# Side-chain substitutions in a minibinder against NsrR

The binder covered a largely helical surface of NsrR, a bacterial helix-turn-helix transcriptional regulator. Histidines, lysines and small hydrophobic side chains lined this surface, beside a strand and a glycine-rich loop.

Target sequence: MNLTRFTDYSLRVLLYVATQSDNRLANIQEIATVYGISNHHLVKIVHKLGNLGLLETVRGRHGGIRLAIRPEDINVGWVVRQTEENWNIVECFDEENGFCILNPACRLKNILAKALQAYLAELDHYTLADLIINRETLQELLSSGIKES

Starting 74-residue binder: QPPMPLDALRRFLREEGYAGMADGFADVYQEVHEQGEAEVFPDLDEDDEDDAEFLAFFRRMSAEGRAVYEREQQ

Backbone model:
């Protein structure tokens, strides 16, 4: 089971923005350089995270991107649910396009559903604040990526 | 139709509250003009609501930026 690229990059964007100094605004050019993520992915990601109320933009020549809400209010499991399209890890989870003759009584489907719920439940225990406890170390790593570009 | 000047698009985006993506957006705008949307965004599904909303956003900002630029040329 793999998170989509969109979710992976969304979490990376949030992590980057959350590790910046309180008064420093980010931009997607920095994020592209640090992570090696293309601008066309980042434009879409930042737009989505803005619509979710997780990022806000500041206008003007010196404007940029910052968190719209506190890191402790950003639940990891919630973000993953908002940025994933579906959880059809097997064909029979797809109610519209999946078919399995065993579906009404399938114990394998039920076991896999429990495993998925356990996965999401673990993520529900963490916030973005939990991910940046080592903020100074993260800042050093992220800053060295920018300086080399 | 020629693309609008990228500096004008960046300026428009900064004024509209998109300063954090202005440079990246302008680069993508130029790529779309040169290669087309399908080549630049090969994984977008216009039947998906989020992808359709993003394409509408991208097209709207591009068109509004051009309209502002063209008005300034009078």

All structures and binding effects were predicted by computation, and none was measured experimentally. Each round made substitutions in the parent, the best binder up to that point, and was compared with it.

## Round 1: Arg14→Glu and Leu44→Tyr

Arg14, in the binder's first helix, shared a backbone hydrogen bond with target Gly60, and loop residue Leu44 rested against target Lys44. Predicted binding was reduced, and the parent stayed. Both contacts survived, but binder Glu53 lost its hydrogen bond and packing with target His47, a possible indirect cost.

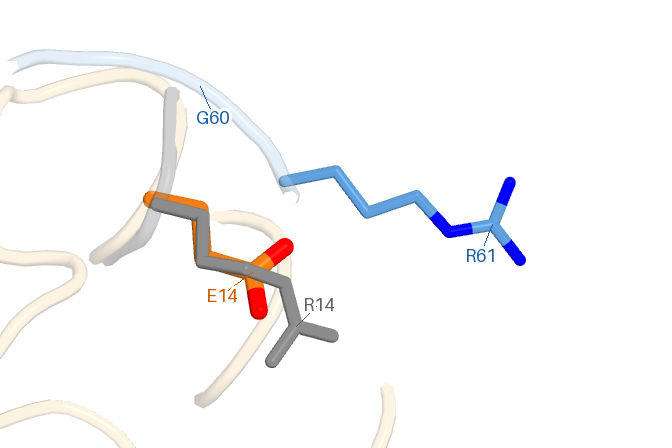
Arg14→Glu near target Gly60 and Arg61, with the old side chain gray, the new one orange and target residues blue. Here and below, any dashes link polar atoms that lie close in one sampled model; a bond that most other predictions lack is treated as absent in the text.

## Round 2: Arg14→Glu, Pro42→Ser and Leu44→Tyr

The same pair was joined by a substitution at loop residue Pro42, which had no lasting target contact. The variant scored below the parent and was dropped. Tyr44 reached target His40 and His41, and binder Asp43 gained polar contacts. However, Glu14 lost its backbone bond and binder Gly20 and Met21 left target Ile28, perhaps outweighing those gains.

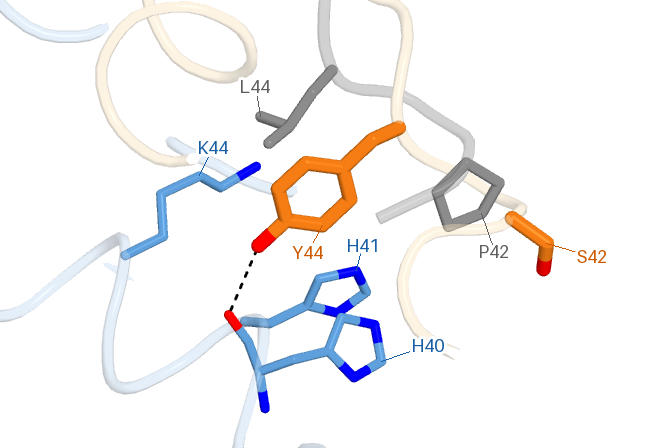
Leu44→Tyr and Pro42→Ser with target His40, His41 and Lys44.

## Round 3: Gly24→Ala, Val28→Thr and Ser62→Thr

In the second helix, Gly24 grazed target Ile28, Gln29, Asn39 and Val43, while Val28 lay against target Asn39 and His40. Ser62, in the third helix, made no steady contact. Predicted binding improved, and this became the parent.

Ala24 nestled against target Ile28 and Asn39. Target His40 kept contact with Thr28 and gained packing from binder Val40 and a hydrogen bond from binder Glu31, although the backbone bond to target Gly60 disappeared. Alanine plausibly filled a small gap and steadied the helix, but its contribution was not isolated.

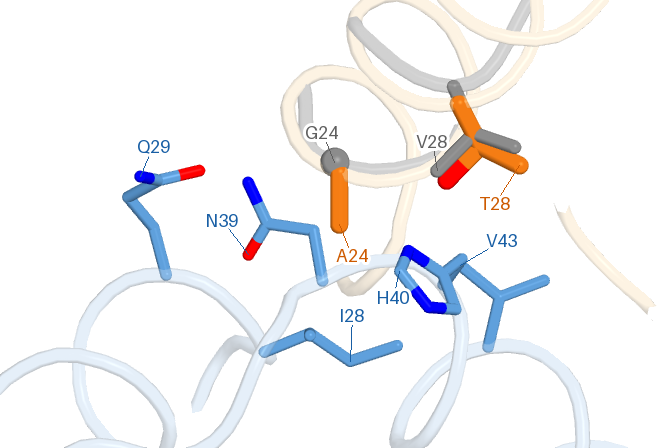
Gly24→Ala and Val28→Thr with target Ile28, Gln29, Asn39, His40 and Val43.

## Round 4: Ala24→Tyr, Phe54→His and Phe57→Thr

Ala24 touched target Ile28 and Asn39. In the third helix, Phe54 covered target Val43, Lys44 and His47, and Phe57 also met His47. The variant was predicted to bind far worse and was discarded. It could not be placed reliably on the target. Tyrosine may have crowded position 24, while the other substitutions removed hydrophobic surface.

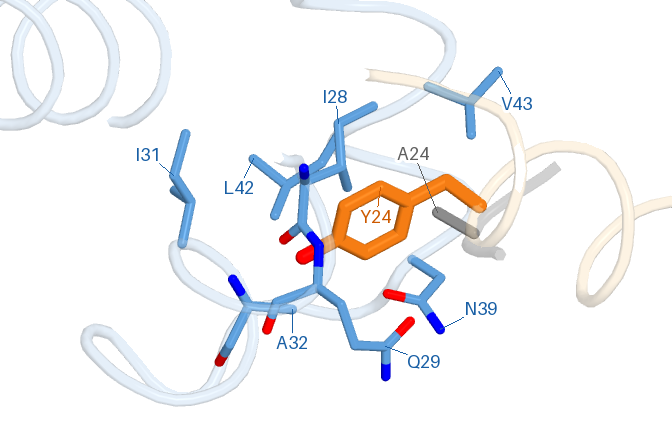
Ala24→Tyr laid onto the parent's pose, near target Ile28, Asn39 and Val43.

## Round 5: Gln35→Asn and Phe57→Trp

Gln35, in the second helix, had no stable partner on the target, whereas Phe57 leaned on target His47. The pair proved superior by the score and was carried forward. Trp57 spanned target Val43 and His47, and binder Met21 regained a contact with target Val46. With Asn35 still outside the interface, the larger ring was the likelier cause.

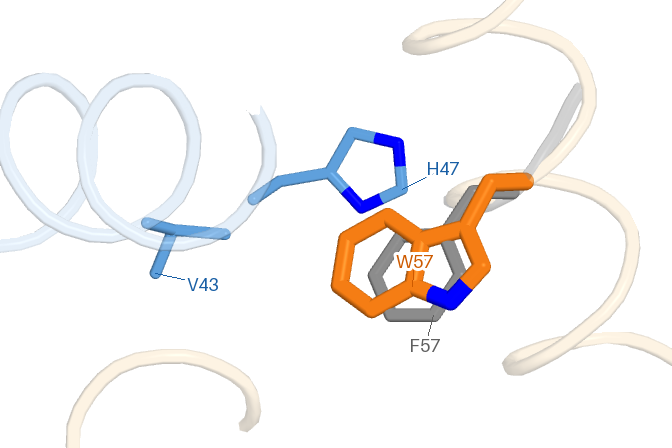
Phe57→Trp with target Val43 and His47.

## Round 6: Gly17→Tyr, Gly20→Ile and Glu53→Pro

Loop residues Gly17 and Gly20 made backbone hydrogen bonds to target Thr57 and Ile28, respectively. Glu53 hydrogen-bonded to target His47 and Asn51. Predicted binding fell sharply, so the parent was kept. No dependable complex emerged. Bulky replacements for glycine could have distorted the loop, and proline both removes the carboxylate and can disrupt a helix.

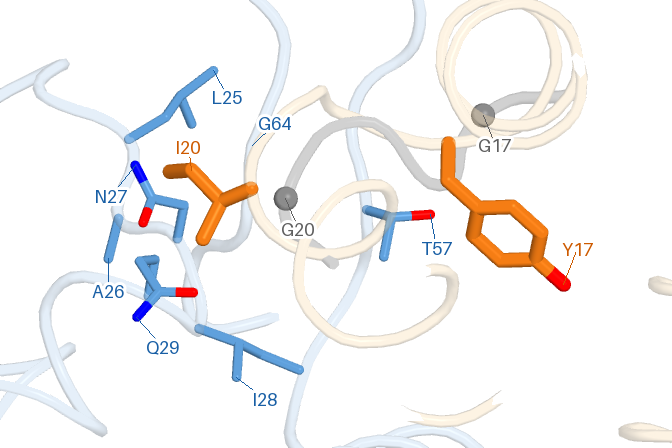
Gly20→Ile and Gly17→Tyr laid onto the parent's pose, near target Ile28, Thr57 and Gly64.

## Round 7: Gly17→Tyr, Ala24→Gln and Trp57→Tyr

Gly17 bonded to target Thr57, Ala24 met target Ile28 and Asn39, and Trp57 covered target Val43 and His47. This combination scored far below the parent and was set aside. Its position on the target was uncertain. Limited room at 17 or 24 would fit the earlier rounds, though the smaller ring at 57 may also have mattered.

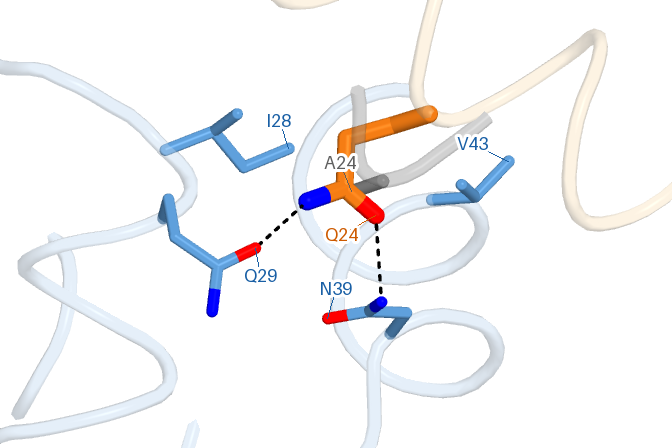
Ala24→Gln with target Ile28, Gln29, Asn39 and Val43.

## Round 8: Arg14→Glu, Met21→Ile and Leu44→Tyr

Arg14 now only brushed target Gly60. Loop residue Met21 sat against target Ile28 and Val46, and Leu44 against target Lys44. The variant was inferior by the score and was not retained. Ile21 preserved both hydrophobic contacts, but Tyr44 disengaged and binder Glu31 lost its bond to target His40, either of which could have contributed.

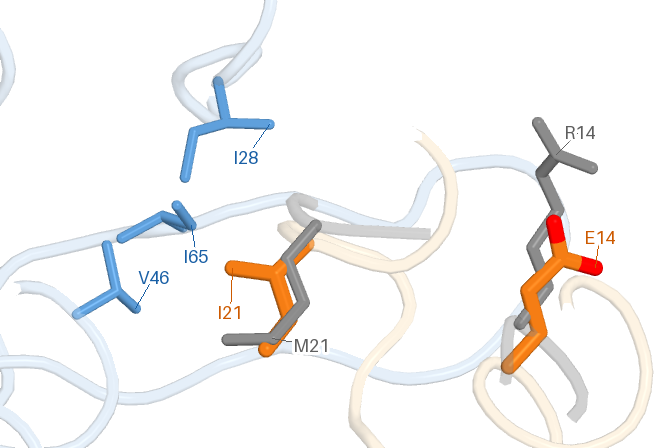
Met21→Ile and Arg14→Glu, shown with target Ile28, Val46 and Ile65.

## Round 9: Met4→Ile, Ala19→Gly and Leu44→Tyr

Of these loop residues, Met4 lay outside the interface, Ala19 touched target Gly63, and Leu44 touched target Lys44. Predicted binding was reduced, leaving the parent in place. Gly19 only skimmed the target loop and Tyr44 found no steady partner, suggesting a loss of packing.

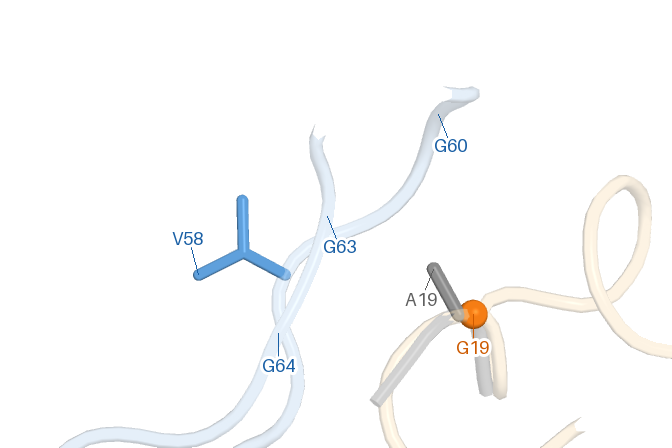
Ala19→Gly near target Val58, Gly60, Gly63 and Gly64.

## Round 10: Gly17→Ser, Glu31→Met and Phe41→Thr

Gly17 bonded to target Thr57, while target His40 had a hydrogen bond with Glu31 and packing from loop residue Phe41. The variant was predicted to bind much worse and was dropped. No binding arrangement could be trusted. Stripping two partners from target His40 was a plausible cause, as was adding even a small side chain at 17.

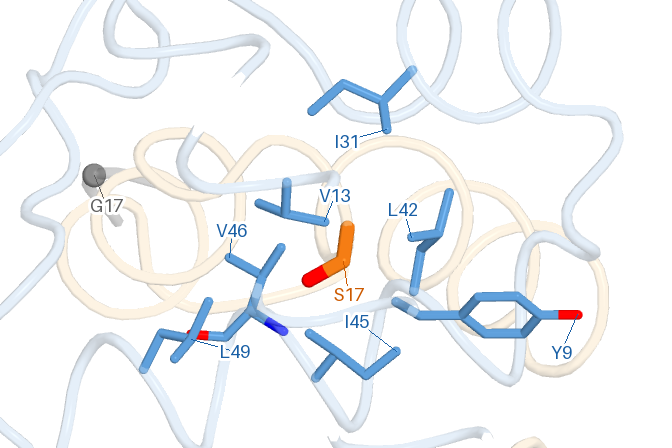
Gly17→Ser laid onto the parent's pose, with target residues including Ile31, Leu42 and Val46.

## Round 11: Met4→Ile, Thr28→Ile and Arg66→Leu

Thr28 lay against target His40, and neither Met4 nor third-helix Arg66 engaged the target. The result scored below the parent, which was retained. Ile28 of the binder reached target Asn39, His40 and Val43, but binder Asp27 lost its hydrogen bond to Asn39. Extra hydrophobic bulk may have disturbed this polar patch.

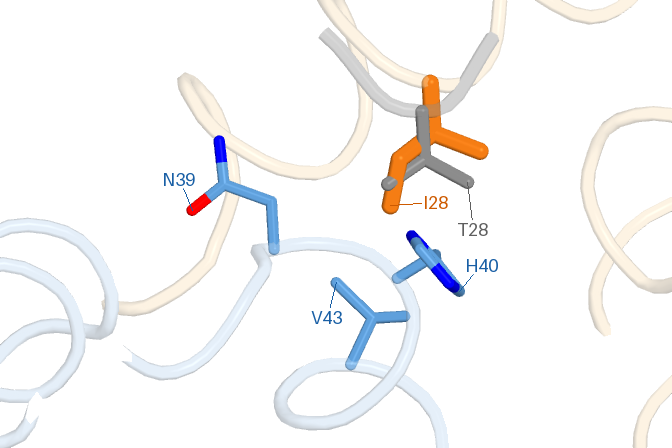
Thr28→Ile with target Asn39, His40 and Val43.

## Round 12: Arg14→Tyr, Phe25→His and Asp51→Glu

Arg14 grazed target Gly60, second-helix Phe25 grazed target Val43, and third-helix Asp51 formed a salt bridge with target Lys44. Predicted binding was greatly reduced, and the parent stood.

Tyr14 bonded to the backbone of target Arg61, but binder Gly17 and Met21 lost their contacts with target Thr57 and Val46. The longer Glu51 kept the salt bridge while approaching the like-charged target Glu85. Repulsion and a loosened binder loop may both have contributed.

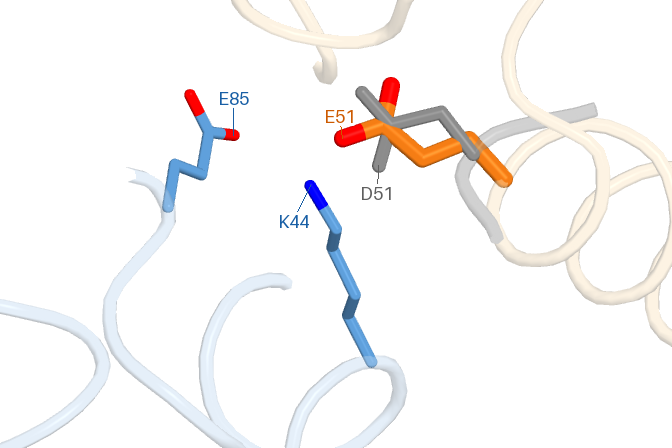
Asp51→Glu with target Lys44 and Glu85.

## Round 13: Arg14→Glu, Ala19→Gly and Met21→Ile

Arg14 lightly touched target Gly60, Ala19 met target Gly63, and Met21 contacted target Ile28 and Val46. The variant scored above the parent and replaced it.

Glu14 settled against target Gly60, Ile21 added target Thr57 to its contacts, and binder Phe25 closed on target Val43, although binder Gly20 lost its backbone bond. Gly19 made only glancing contacts, but its flexibility may have let the loop reseat. Each substitution had previously appeared only alongside Leu44→Tyr, which cast suspicion on the tyrosine.

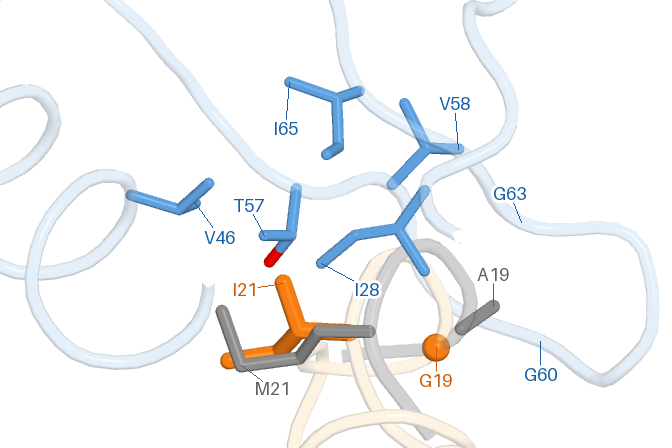
Met21→Ile and Ala19→Gly with target Ile28, Val46, Thr57, Gly60 and Gly63.

## Round 14: Leu44→Tyr and Ala67→Arg

Leu44 rested on target Lys44, while Ala67, in the third helix, was clear of the target. The pair was predicted to bind worse and was not adopted. Neither new side chain held a target contact, so losing leucine's fit against the lysine's hydrocarbon stem was the simplest explanation.

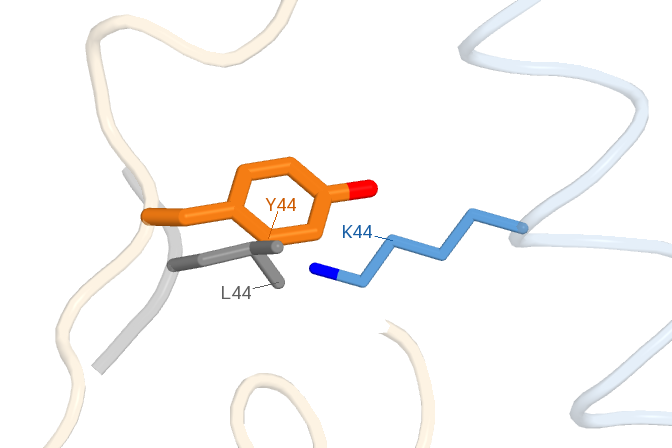
Leu44→Tyr with target Lys44.

## Round 15: Ala38→Pro and Leu44→Tyr

Loop residue Ala38 had no steady target contact, and Leu44 again started against target Lys44. Scoring below the parent, this variant was discarded. Tyr44 kept the lysine contact and Pro38 gained none, so the contacts did not explain the result.

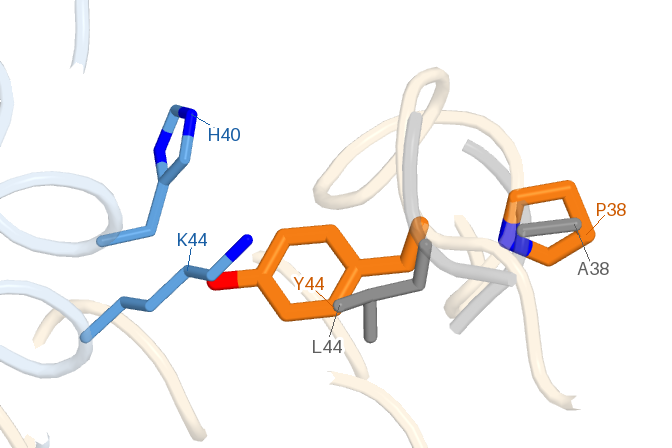
Leu44→Tyr and Ala38→Pro with target His40 and Lys44.

## Round 16: Phe41→Ile, Glu53→Asp and Trp57→Phe

Phe41 lay against target His40, Glu53 bonded to target His47 and Asn51, and Trp57 covered target Val43 and His47. The variant was far inferior by the score, and the parent remained.

Asp53 kept both hydrogen bonds but no longer lay against target His47. Phe57 fell short of target Val43, and both Ile41 and binder Thr28 lost contact with target His40. Together, the smaller side chains probably left the target helix less well covered.

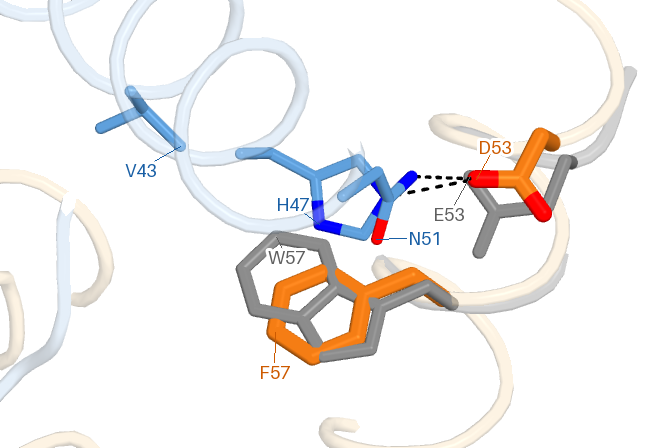
Glu53→Asp and Trp57→Phe with target Val43, His47 and Asn51.

## The resulting design

The best design came from round 13. It carried Arg14→Glu, Ala19→Gly, Met21→Ile, Gly24→Ala, Val28→Thr, Gln35→Asn, Phe57→Trp and Ser62→Thr. It scored far above the starting binder, and its interface was predicted with confidence.

Final sequence: QPPMPLDALRRFLEEEGYGGIADAFADTYQEVHENGEAEVFPDLDEDDEDDAEFLAWFRRMTAEGRAVYEREQQ

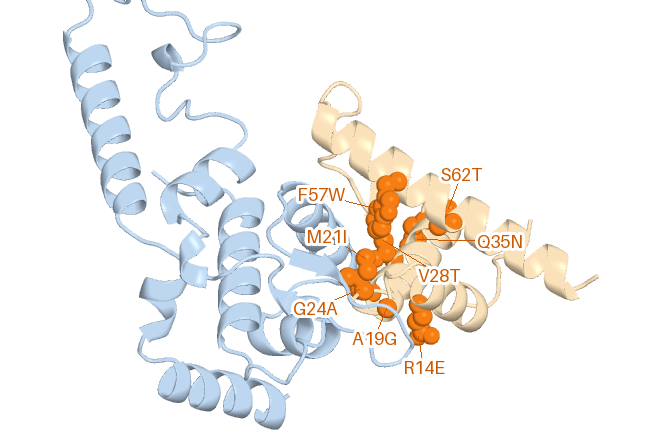
The final complex, with the target pale blue, the binder pale orange and side chains that differ from the start as orange spheres.

## What this target wants from a binder

The predictions favored large aromatics, binder Phe54 and Trp57, over target Val43 and His47. They favored compact hydrophobic side chains, binder Ile21 and Ala24, around target Ile28, with Phe25 beside target Val43. Binder Gly17 supplied a backbone bond to target Thr57, and Glu14 lay against the target loop.

Target His40 suited a mixed surround of binder Thr28, Glu31, Val40 and Phe41. Binder acids served the other polar sites: Asp27 at target Asn39, Asp50 at Lys48, Asp51 at Lys44, and Glu53 at His47 and Asn51.

The predictions argued against enlarging binder positions 17 and 24, shrinking the interface aromatics, or extending an acid toward target Glu85. Every variant with tyrosine in place of binder Leu44 also scored lower. Because substitutions always came in groups, these single-position preferences remain inferences.